# Side-chain edits in a minibinder for a bacterial tRNA methyltransferase

The target is a bacterial tRNA (cytidine(34)-2'-O)-methyltransferase.

Target sequence: MFNVILFQPEIPPNTGNVIRLCANTGAQLHLIRPLGFSLDDKQLRRAGLDYHEYADLRVHDDLAACRQTLPGARLFAFTTKGKQPYHEISYQAGDALLFGPETRGLPADILASLSPEQCLRLPMLPNNRSLNLSNTVAIAVFEAWRQCGFAGVDRSFR

Starting minibinder: LKIPPEYLRTLNKLYARLAELKAEDSLDKEEKEYQIANVERHIREFSADIIMVALLEEYEENQ

Backbone model:
């Protein structure tokens, strides 16, 4: 199981899509406050989520608190400022994948605390825009999961 | 149509971020244009979600 960490997410439908993605892939979802929206049941149902999709999500006051619940987990930040190609990392179970707020990106002090090998980028054609948060998370989770043999998938899929 | 108040607050925050970026003097021109376009895309996408939510809630109230 991988960990997905959204740092201070701003836009409810993007987070809703990530919640559904994590429920379907078995990734553990962590949200770091402040959030740009409330997480009450009405807002989550408005995003089209069922209770079973968000029942296991975790919310933390800061990244350090989140990391304390993940002893020994490696941390990889996905950022347009990263120089490590995301697909060249050998992912393993328990890895934590960190994603920034939609309109601000990850804070510079968080990025500065990481080694260059922990700051990952997705490939883009030249002069292209960043992807929607939920697309970026989906690409990252499925690559890590593929590398781990899609552990947990129904054997008929094989 | 009645737009949920929390969604209006999120939309207002996006427009505030857009105004902040337009007033920013420390970014080079290309980076500034990229950041502005990114926020404008988020505004367009979220506005569509707002309309969809408002229409579905109105439809359900009229069942």
């Amino acid at each position: 199981m991988f960990n997905v960490i959204l740092f201070q997410p701003e836009i409810p439908p993007n987070t809703g899509n990530v919640i559904r993605l994590c429920a379907n892939t078995g990734a553990q979802l962590h949200l770091i406050r402040p959030l740009g929206f409330s997480l009450d049941d009405k807002q989550l149902r408005r995003a089209g989520l069922d209770y079973h999709e968000y029942a296991d999500l975790r919310v933390h006051d800061d990244l350090a608190a989140c990391r304390q619940t993940l002893p020994g987990a490696r941390l990889f930040a996905f950022t347009t400022k990263g120089k490590q190609p995301y697909h060249e990392i050998s992912y393993q179970a328990g890895d934590a994948l960190l994603f920034g707020p939609e309109t601000r990106g990850l804070p510079a002090d968080i990025l500065a605390s990481l080694s260059p090998e922990q700051c990952l980028r997705l490939p883009m054609l030249p002069n292209n825009r960043s992807l929607n948060l939920s697309n970026t998370v989906a690409i990252a989770v499925f690559e890590a999961w593929r590398q781990c043999g899609f552990a947990g998938v129904d054997r008929s899929f094989r | 149509l009645k737009i949920p108040p929390e969604y209006l607050r999120t939309l207002n925050k996006l427009y505030a971020r857009l105004a902040e970026l337009k007033a920013e003097d420390s970014l080079d021109k290309e980076e500034k244009e990229y950041q502005i376009a990114n926020v404008e895309r988020h505004i367009r996408e979220f506005s569509a979600d707002i309309i969809m939510v408002a229409l579905l809630e109105e439809y359900e109230e009229n069942q």

Every structure here is a computed model, and every binding outcome is a prediction drawn from such models rather than a measurement.

## 1. T10I

T10I, in the binder's first helix, is predicted to stabilize the complex. Threonine rests against target P12 and hydrogen bonds to the backbone of G36. Isoleucine gives up that bond but touches both P12 and F37, while binder Y34 loses a hydrogen bond to target S130. A larger nonpolar side chain probably suits this proline and phenylalanine surface better than a hydroxyl does. The edit joins the parent sequence, the best design so far.

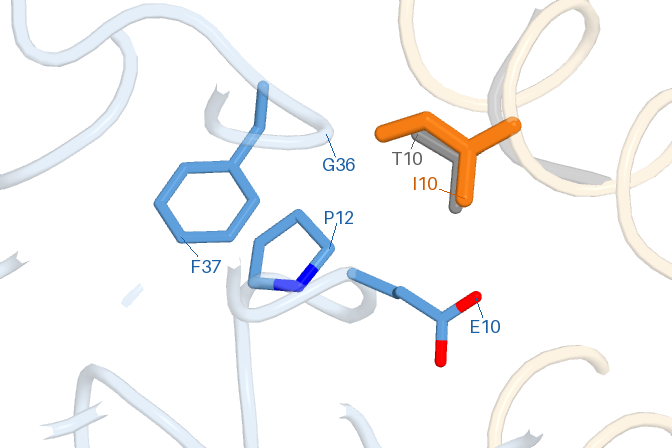
T10I beside target P12, G36 and F37, with the old side chain in gray, the new one in orange and target residues in blue. These views use one predicted model apiece and draw its polar contacts as dashes; a bond that most other predictions lack is treated as absent in the text.

## 2. A37D

On the second helix, A37D brings a predicted gain. Alanine has no consistent contact, whereas aspartate lies against target R129 and forms a salt bridge with it. Binder R41 also gains a hydrogen bond to the backbone of target L131, although binder E6 and Y7 stop packing against target Q43 and P12, respectively. Charge pairing with the R129 loop is a plausible source of the gain. D37 is carried forward.

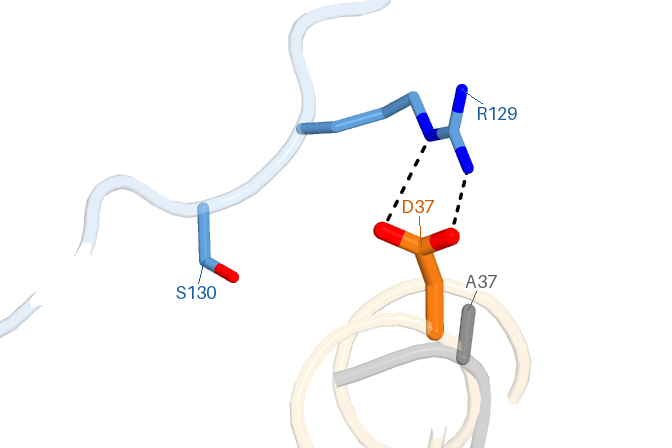
A37D with target R129 and S130.

## 3. R17Q

R17Q ranks far lower than the parent sequence. The first-helix arginine hydrogen bonds to the backbone of target T103 and lies against R104, despite their shared positive charge. Glutamine still hydrogen bonds to T103 but leaves R104, and the salt bridge from binder E20 to target R104 disappears too. Those losses seem to outweigh any relief from repulsion, so R17 stays.

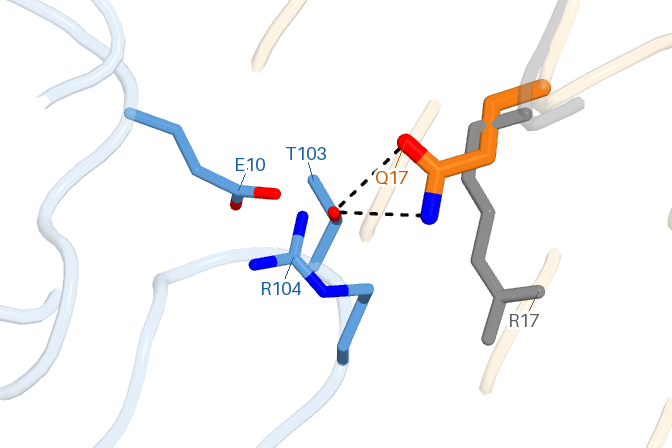
R17Q with target E10, T103 and R104.

## 4. F46H

A large predicted loss follows F46H. From the second helix, phenylalanine covers target I11, P12 and P13, while histidine makes no lasting contact. Binder P4 also parts from target R46, and binder E45 loses its hydrogen bond to target N132. The smaller, more polar ring is probably a poor match for this hydrophobic patch. The parent sequence keeps F46.

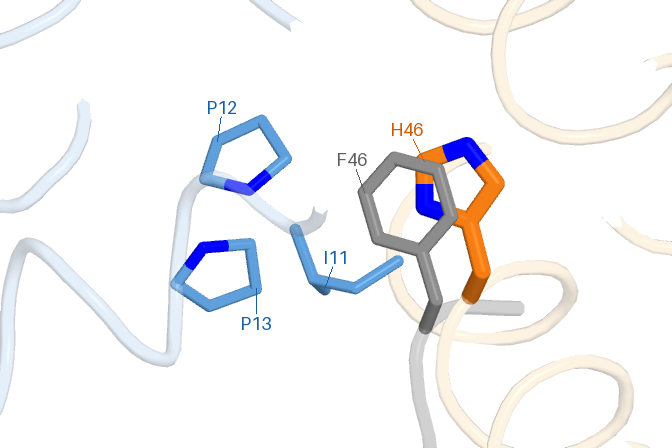
F46H with target I11, P12 and P13.

## 5. E20R

E20R is predicted to destabilize the complex severely. The first-helix glutamate forms a salt bridge with target R104, and arginine finds no steady partner in its place. Binder R17 gains contact with target T103, but binder N38 and R41 lose contacts with target S130 and L131. The likely cause is that the charge reversal removes an attraction and adds positive charge near R104. The edit is dropped.

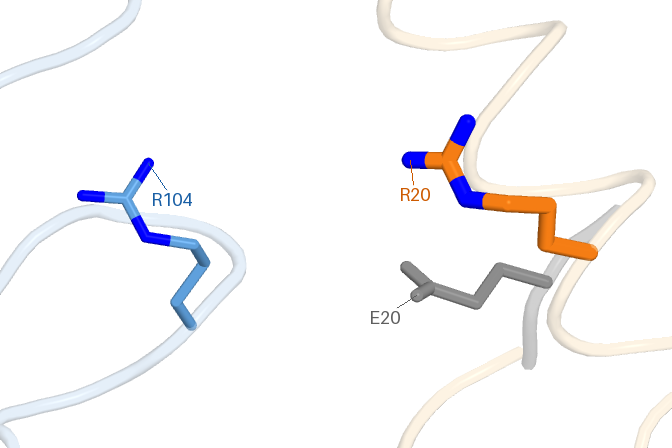
E20R with target R104.

## 6. Y7D

Y7D leaves the ranking about where it was. Tyrosine, early in the first helix, hydrogen bonds to target Q43, whereas aspartate has no consistent contact. Binder P4 and V53 both come away from target R46, and binder I10 gains steady contact with target F37. The tyrosine's hydrogen bond appears dispensable, but with no gain to adopt, Y7 remains.

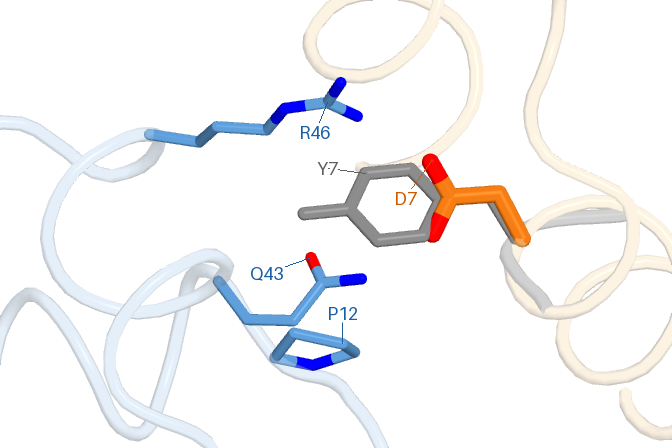
Y7D with target P12, Q43 and R46.

## 7. D37S

D37S scores below the parent sequence. Serine keeps neither the packing nor the salt bridge that aspartate makes with target R129. Binder N38 and R41 also lose contacts with target S130 and L131, while E6 and Y7 recover some packing on the first helix. In this sequence, the acid seems to help secure the second helix against the R129 loop. D37 is retained.

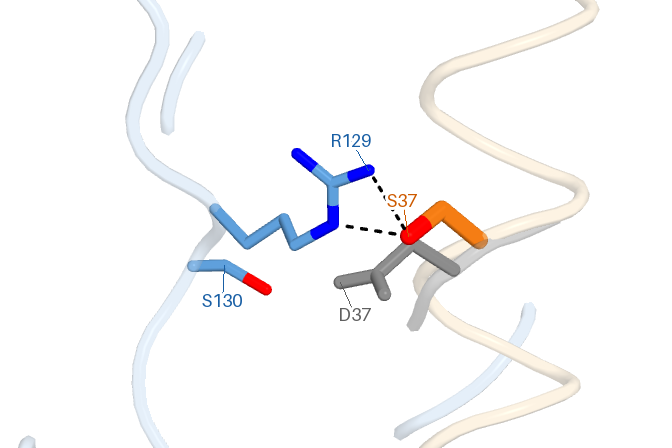
D37S with target R129 and S130.

## 8. R17A

R17A is predicted to impair binding, though less than R17Q. Alanine touches target T103 but lacks arginine's backbone hydrogen bond and its reach to R104. This time the salt bridge between binder E20 and target R104 survives, which may be why the penalty is smaller. Both replacements suggest that arginine's long side chain is useful here. R17 stays.

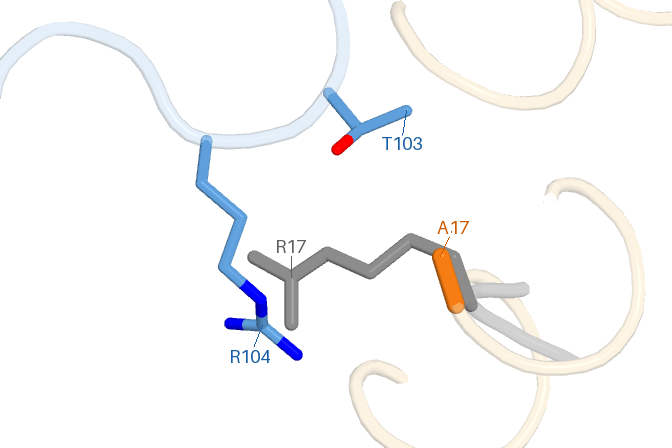
R17A with target T103 and R104.

## 9. E20K

With E20K, the design ranks far lower. Lysine has no steady contact, so the salt bridge to target R104 is gone, and binder R17 stops packing against R104 as well. Lysine and arginine thus fare similarly, pointing to charge more than shape as the problem, although no neutral replacement tests this. The parent sequence keeps E20.

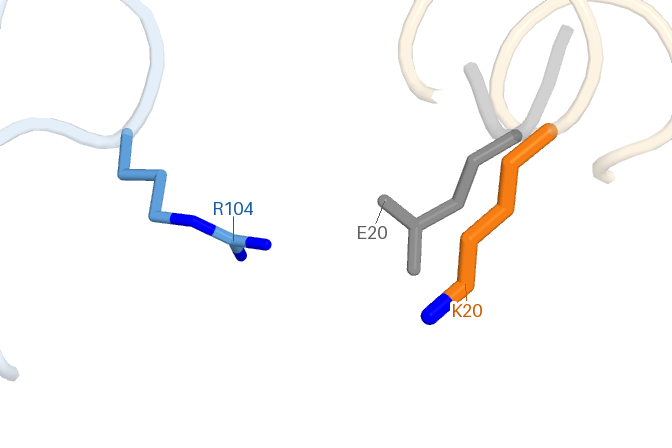
E20K with target R104.

## 10. H42N

H42N is predicted to improve binding. Histidine, in the middle of the second helix, touches target I11 and E102. Asparagine keeps only the I11 contact, and binder Y7 returns to target P12. That return also occurs in several lower-ranking designs, so the contacts do not explain the gain. A smaller polar side chain may simply fit more comfortably. N42 enters the parent sequence.

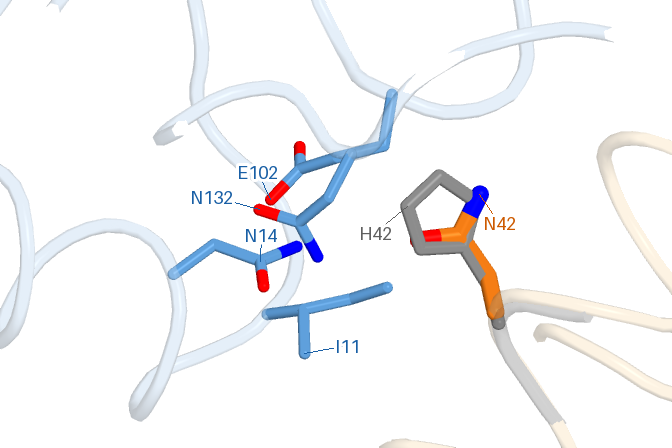
H42N with target I11, N14, E102 and N132.

## 11. E6D

E6D produces no clear predicted change. Near the start of the first helix, glutamate lies against target F37 and hydrogen bonds to S38 and Q43. The shorter aspartate keeps the Q43 bond and exchanges the other contacts for a salt bridge with target R46. The two arrangements appear roughly equivalent, and E6 is kept.

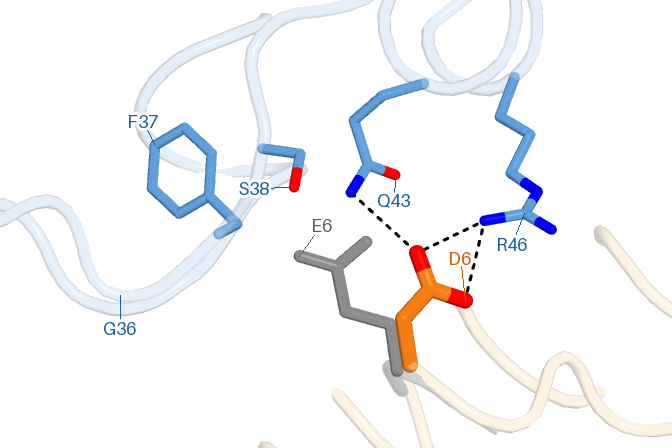
E6D with target F37, S38, Q43 and R46.

## 12. L14I

L14I scores about level with the parent sequence. Leucine and isoleucine both reach from the first helix to target I11. They have the same size and similar hydrophobicity, and this contact seems indifferent to where the side chain branches. L14 stays.

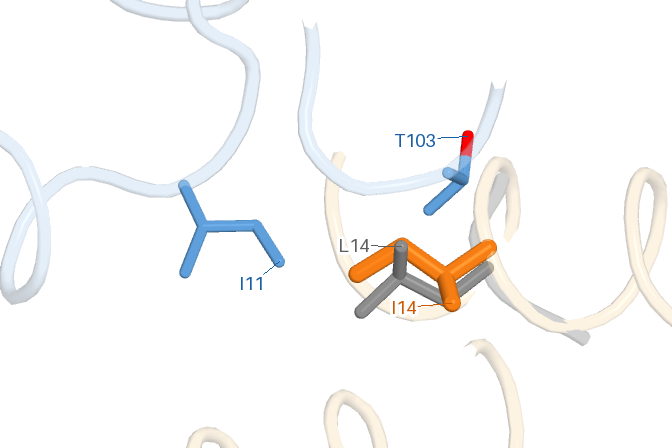
L14I with target I11 and T103.

## 13. Y7D

Y7D, now made in the sequence carrying N42, is again neutral in the predictions. Here tyrosine touches target P12 and Q43 and hydrogen bonds to Q43. Aspartate instead forms a salt bridge with target R46, while binder E6 loses its bond to target Q43 and gains packing on S38. Aspartate ranks level with tyrosine with or without the bridge, so that pairing probably adds little. Y7 is retained.

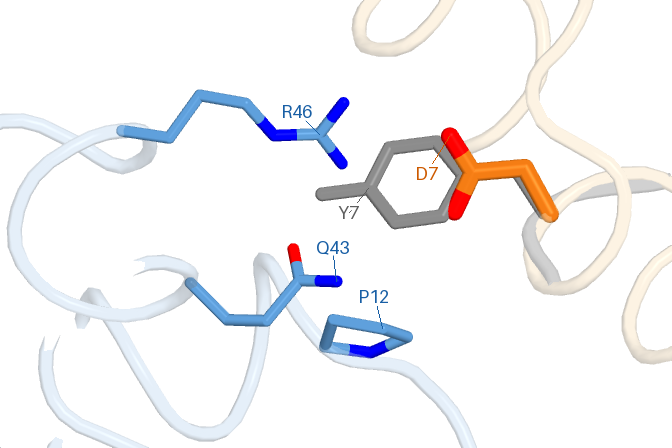
Y7D with target P12, Q43 and R46.

## 14. D37A

Restoring the original residue with D37A makes no clear difference to the ranking. Alanine loses the packing and salt bridge with target R129, and binder R44 no longer sits near that like-charged residue.

This tempers the lesson of designs 2 and 7, where aspartate outranks alanine and serine. Those comparisons have histidine at binder position 42, so the value of D37 may depend on its surroundings, and easing the repulsion from R44 may offset the loss here. D37 remains, but its salt bridge does not look essential.

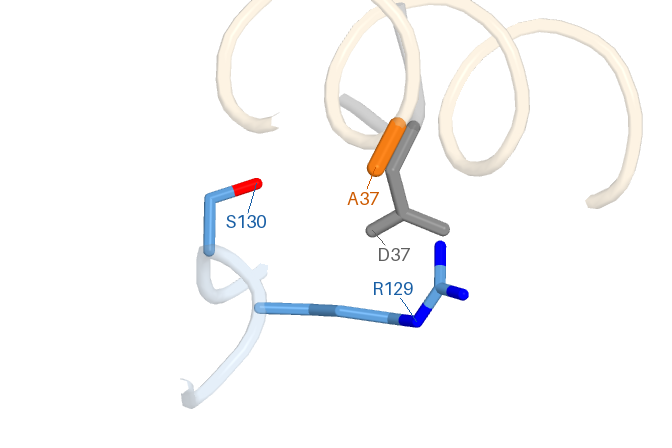
D37A with target R129 and S130.

## 15. E57D

Predicted binding holds steady with E57D. Both acids form a salt bridge from the far end of the second helix to target R46, whose flexible side chain can presumably accommodate the shorter partner. Because the charge is preserved, this design cannot show how much the bridge matters. E57 is kept.

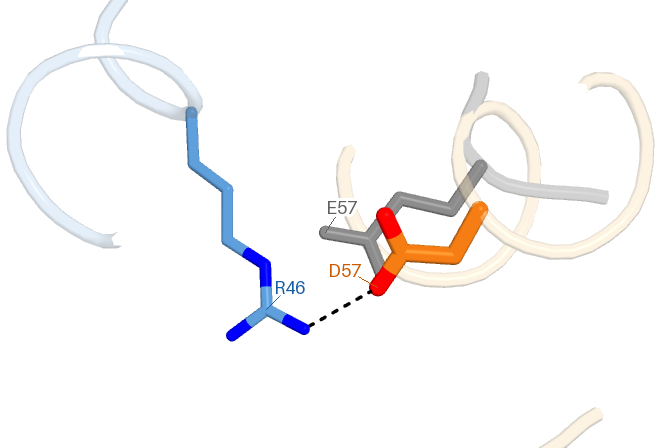
E57D with target R46.

## 16. Y7R

Y7R ranks alongside the parent sequence. Arginine gives up tyrosine's contacts with target P12 and Q43 and puts a positive charge near target R46. Binder P4 loses contact with target R46, and binder E6 loses its bond to target Q43. Since aromatic, acidic and basic residues all fare alike, position 7 probably contributes little. Y7 stays.

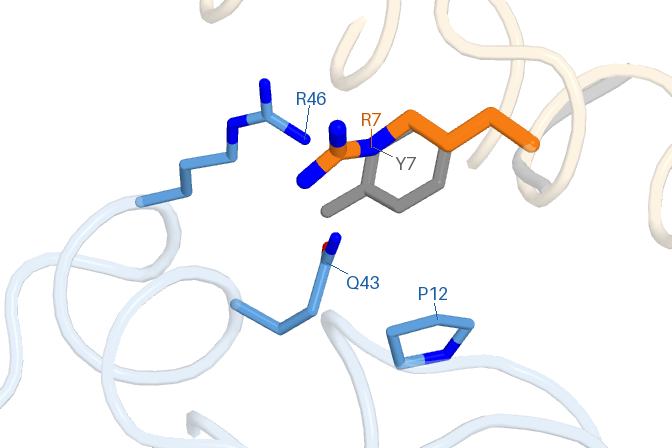
Y7R with target P12, Q43 and R46.

## 17. V53I

V53I brings neither a predicted gain nor a loss. Valine on the second helix rests against target R46, and isoleucine does the same. Its extra carbon finds no new partner, which may be why the added bulk makes no difference. The parent sequence keeps V53.

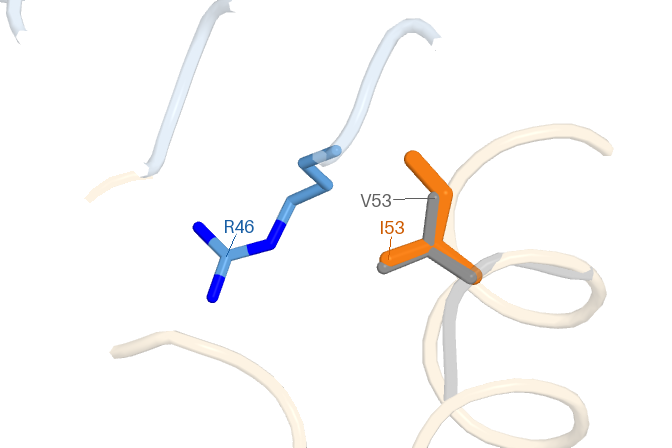
V53I with target R46.

## 18. D49S

D49S scores much the same as the parent sequence. Serine preserves aspartate's contact from the second helix to target P13, though binder Y7 loses its hydrogen bond to target Q43. Proline offers no charge to pair with, so the acid is plausibly unnecessary. The edit is not adopted.

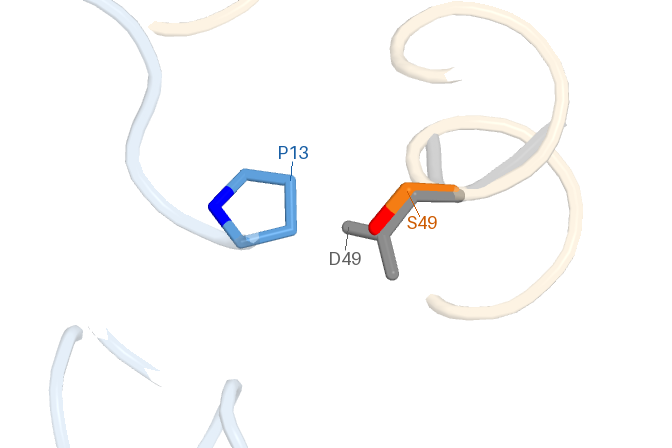
D49S with target P13.

## 19. D49E

D49E also leaves predicted stability essentially unchanged. The longer glutamate touches target P13 just as aspartate does. Together with the serine result, this suggests that the contact demands little of the side chain's length or charge. D49 stays.

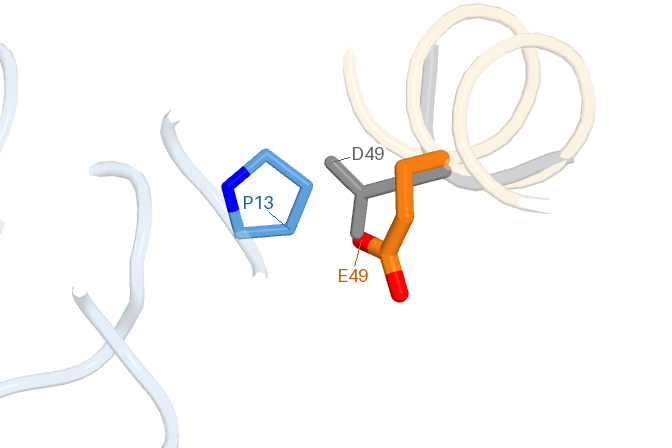
D49E with target P13.

## The final design and what the target wants

The best design overall is design 10, which carries T10I/A37D/H42N. It ranks far higher than the starting minibinder, and its interface is modeled with confidence.

Final sequence: LKIPPEYLRILNKLYARLAELKAEDSLDKEEKEYQIDNVERNIREFSADIIMVALLEEYEENQ

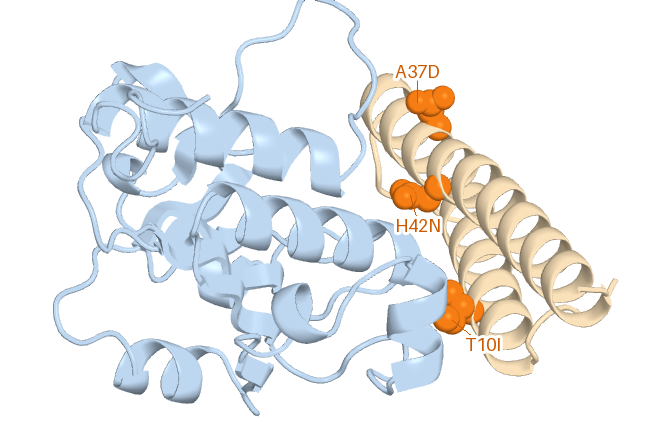
The final complex, with the target in pale blue, the binder in pale orange and the side chains that differ from the start as orange spheres.

The predictions favor hydrophobic cover for target I11, P12, P13 and F37. That means phenylalanine at binder position 46, isoleucine over threonine at 10, and either leucine or isoleucine at 14. Beside this patch, asparagine is preferred to histidine at binder position 42, for reasons the contacts leave open.

At target T103 and R104, the models favor binder R17 together with E20: a long side chain that reaches the loop and an acid that pairs with R104. Aspartate at binder position 37 complements target R129, although its predicted advantage over alanine fades once N42 is present.

Binder positions 6, 7, 49, 53 and 57 tolerate the replacements tried, though only conservative ones are tested at 6, 53 and 57. The changes the predictions argue most strongly against are a positive charge at binder position 20, histidine in place of F46, and a shorter side chain at 17, especially glutamine.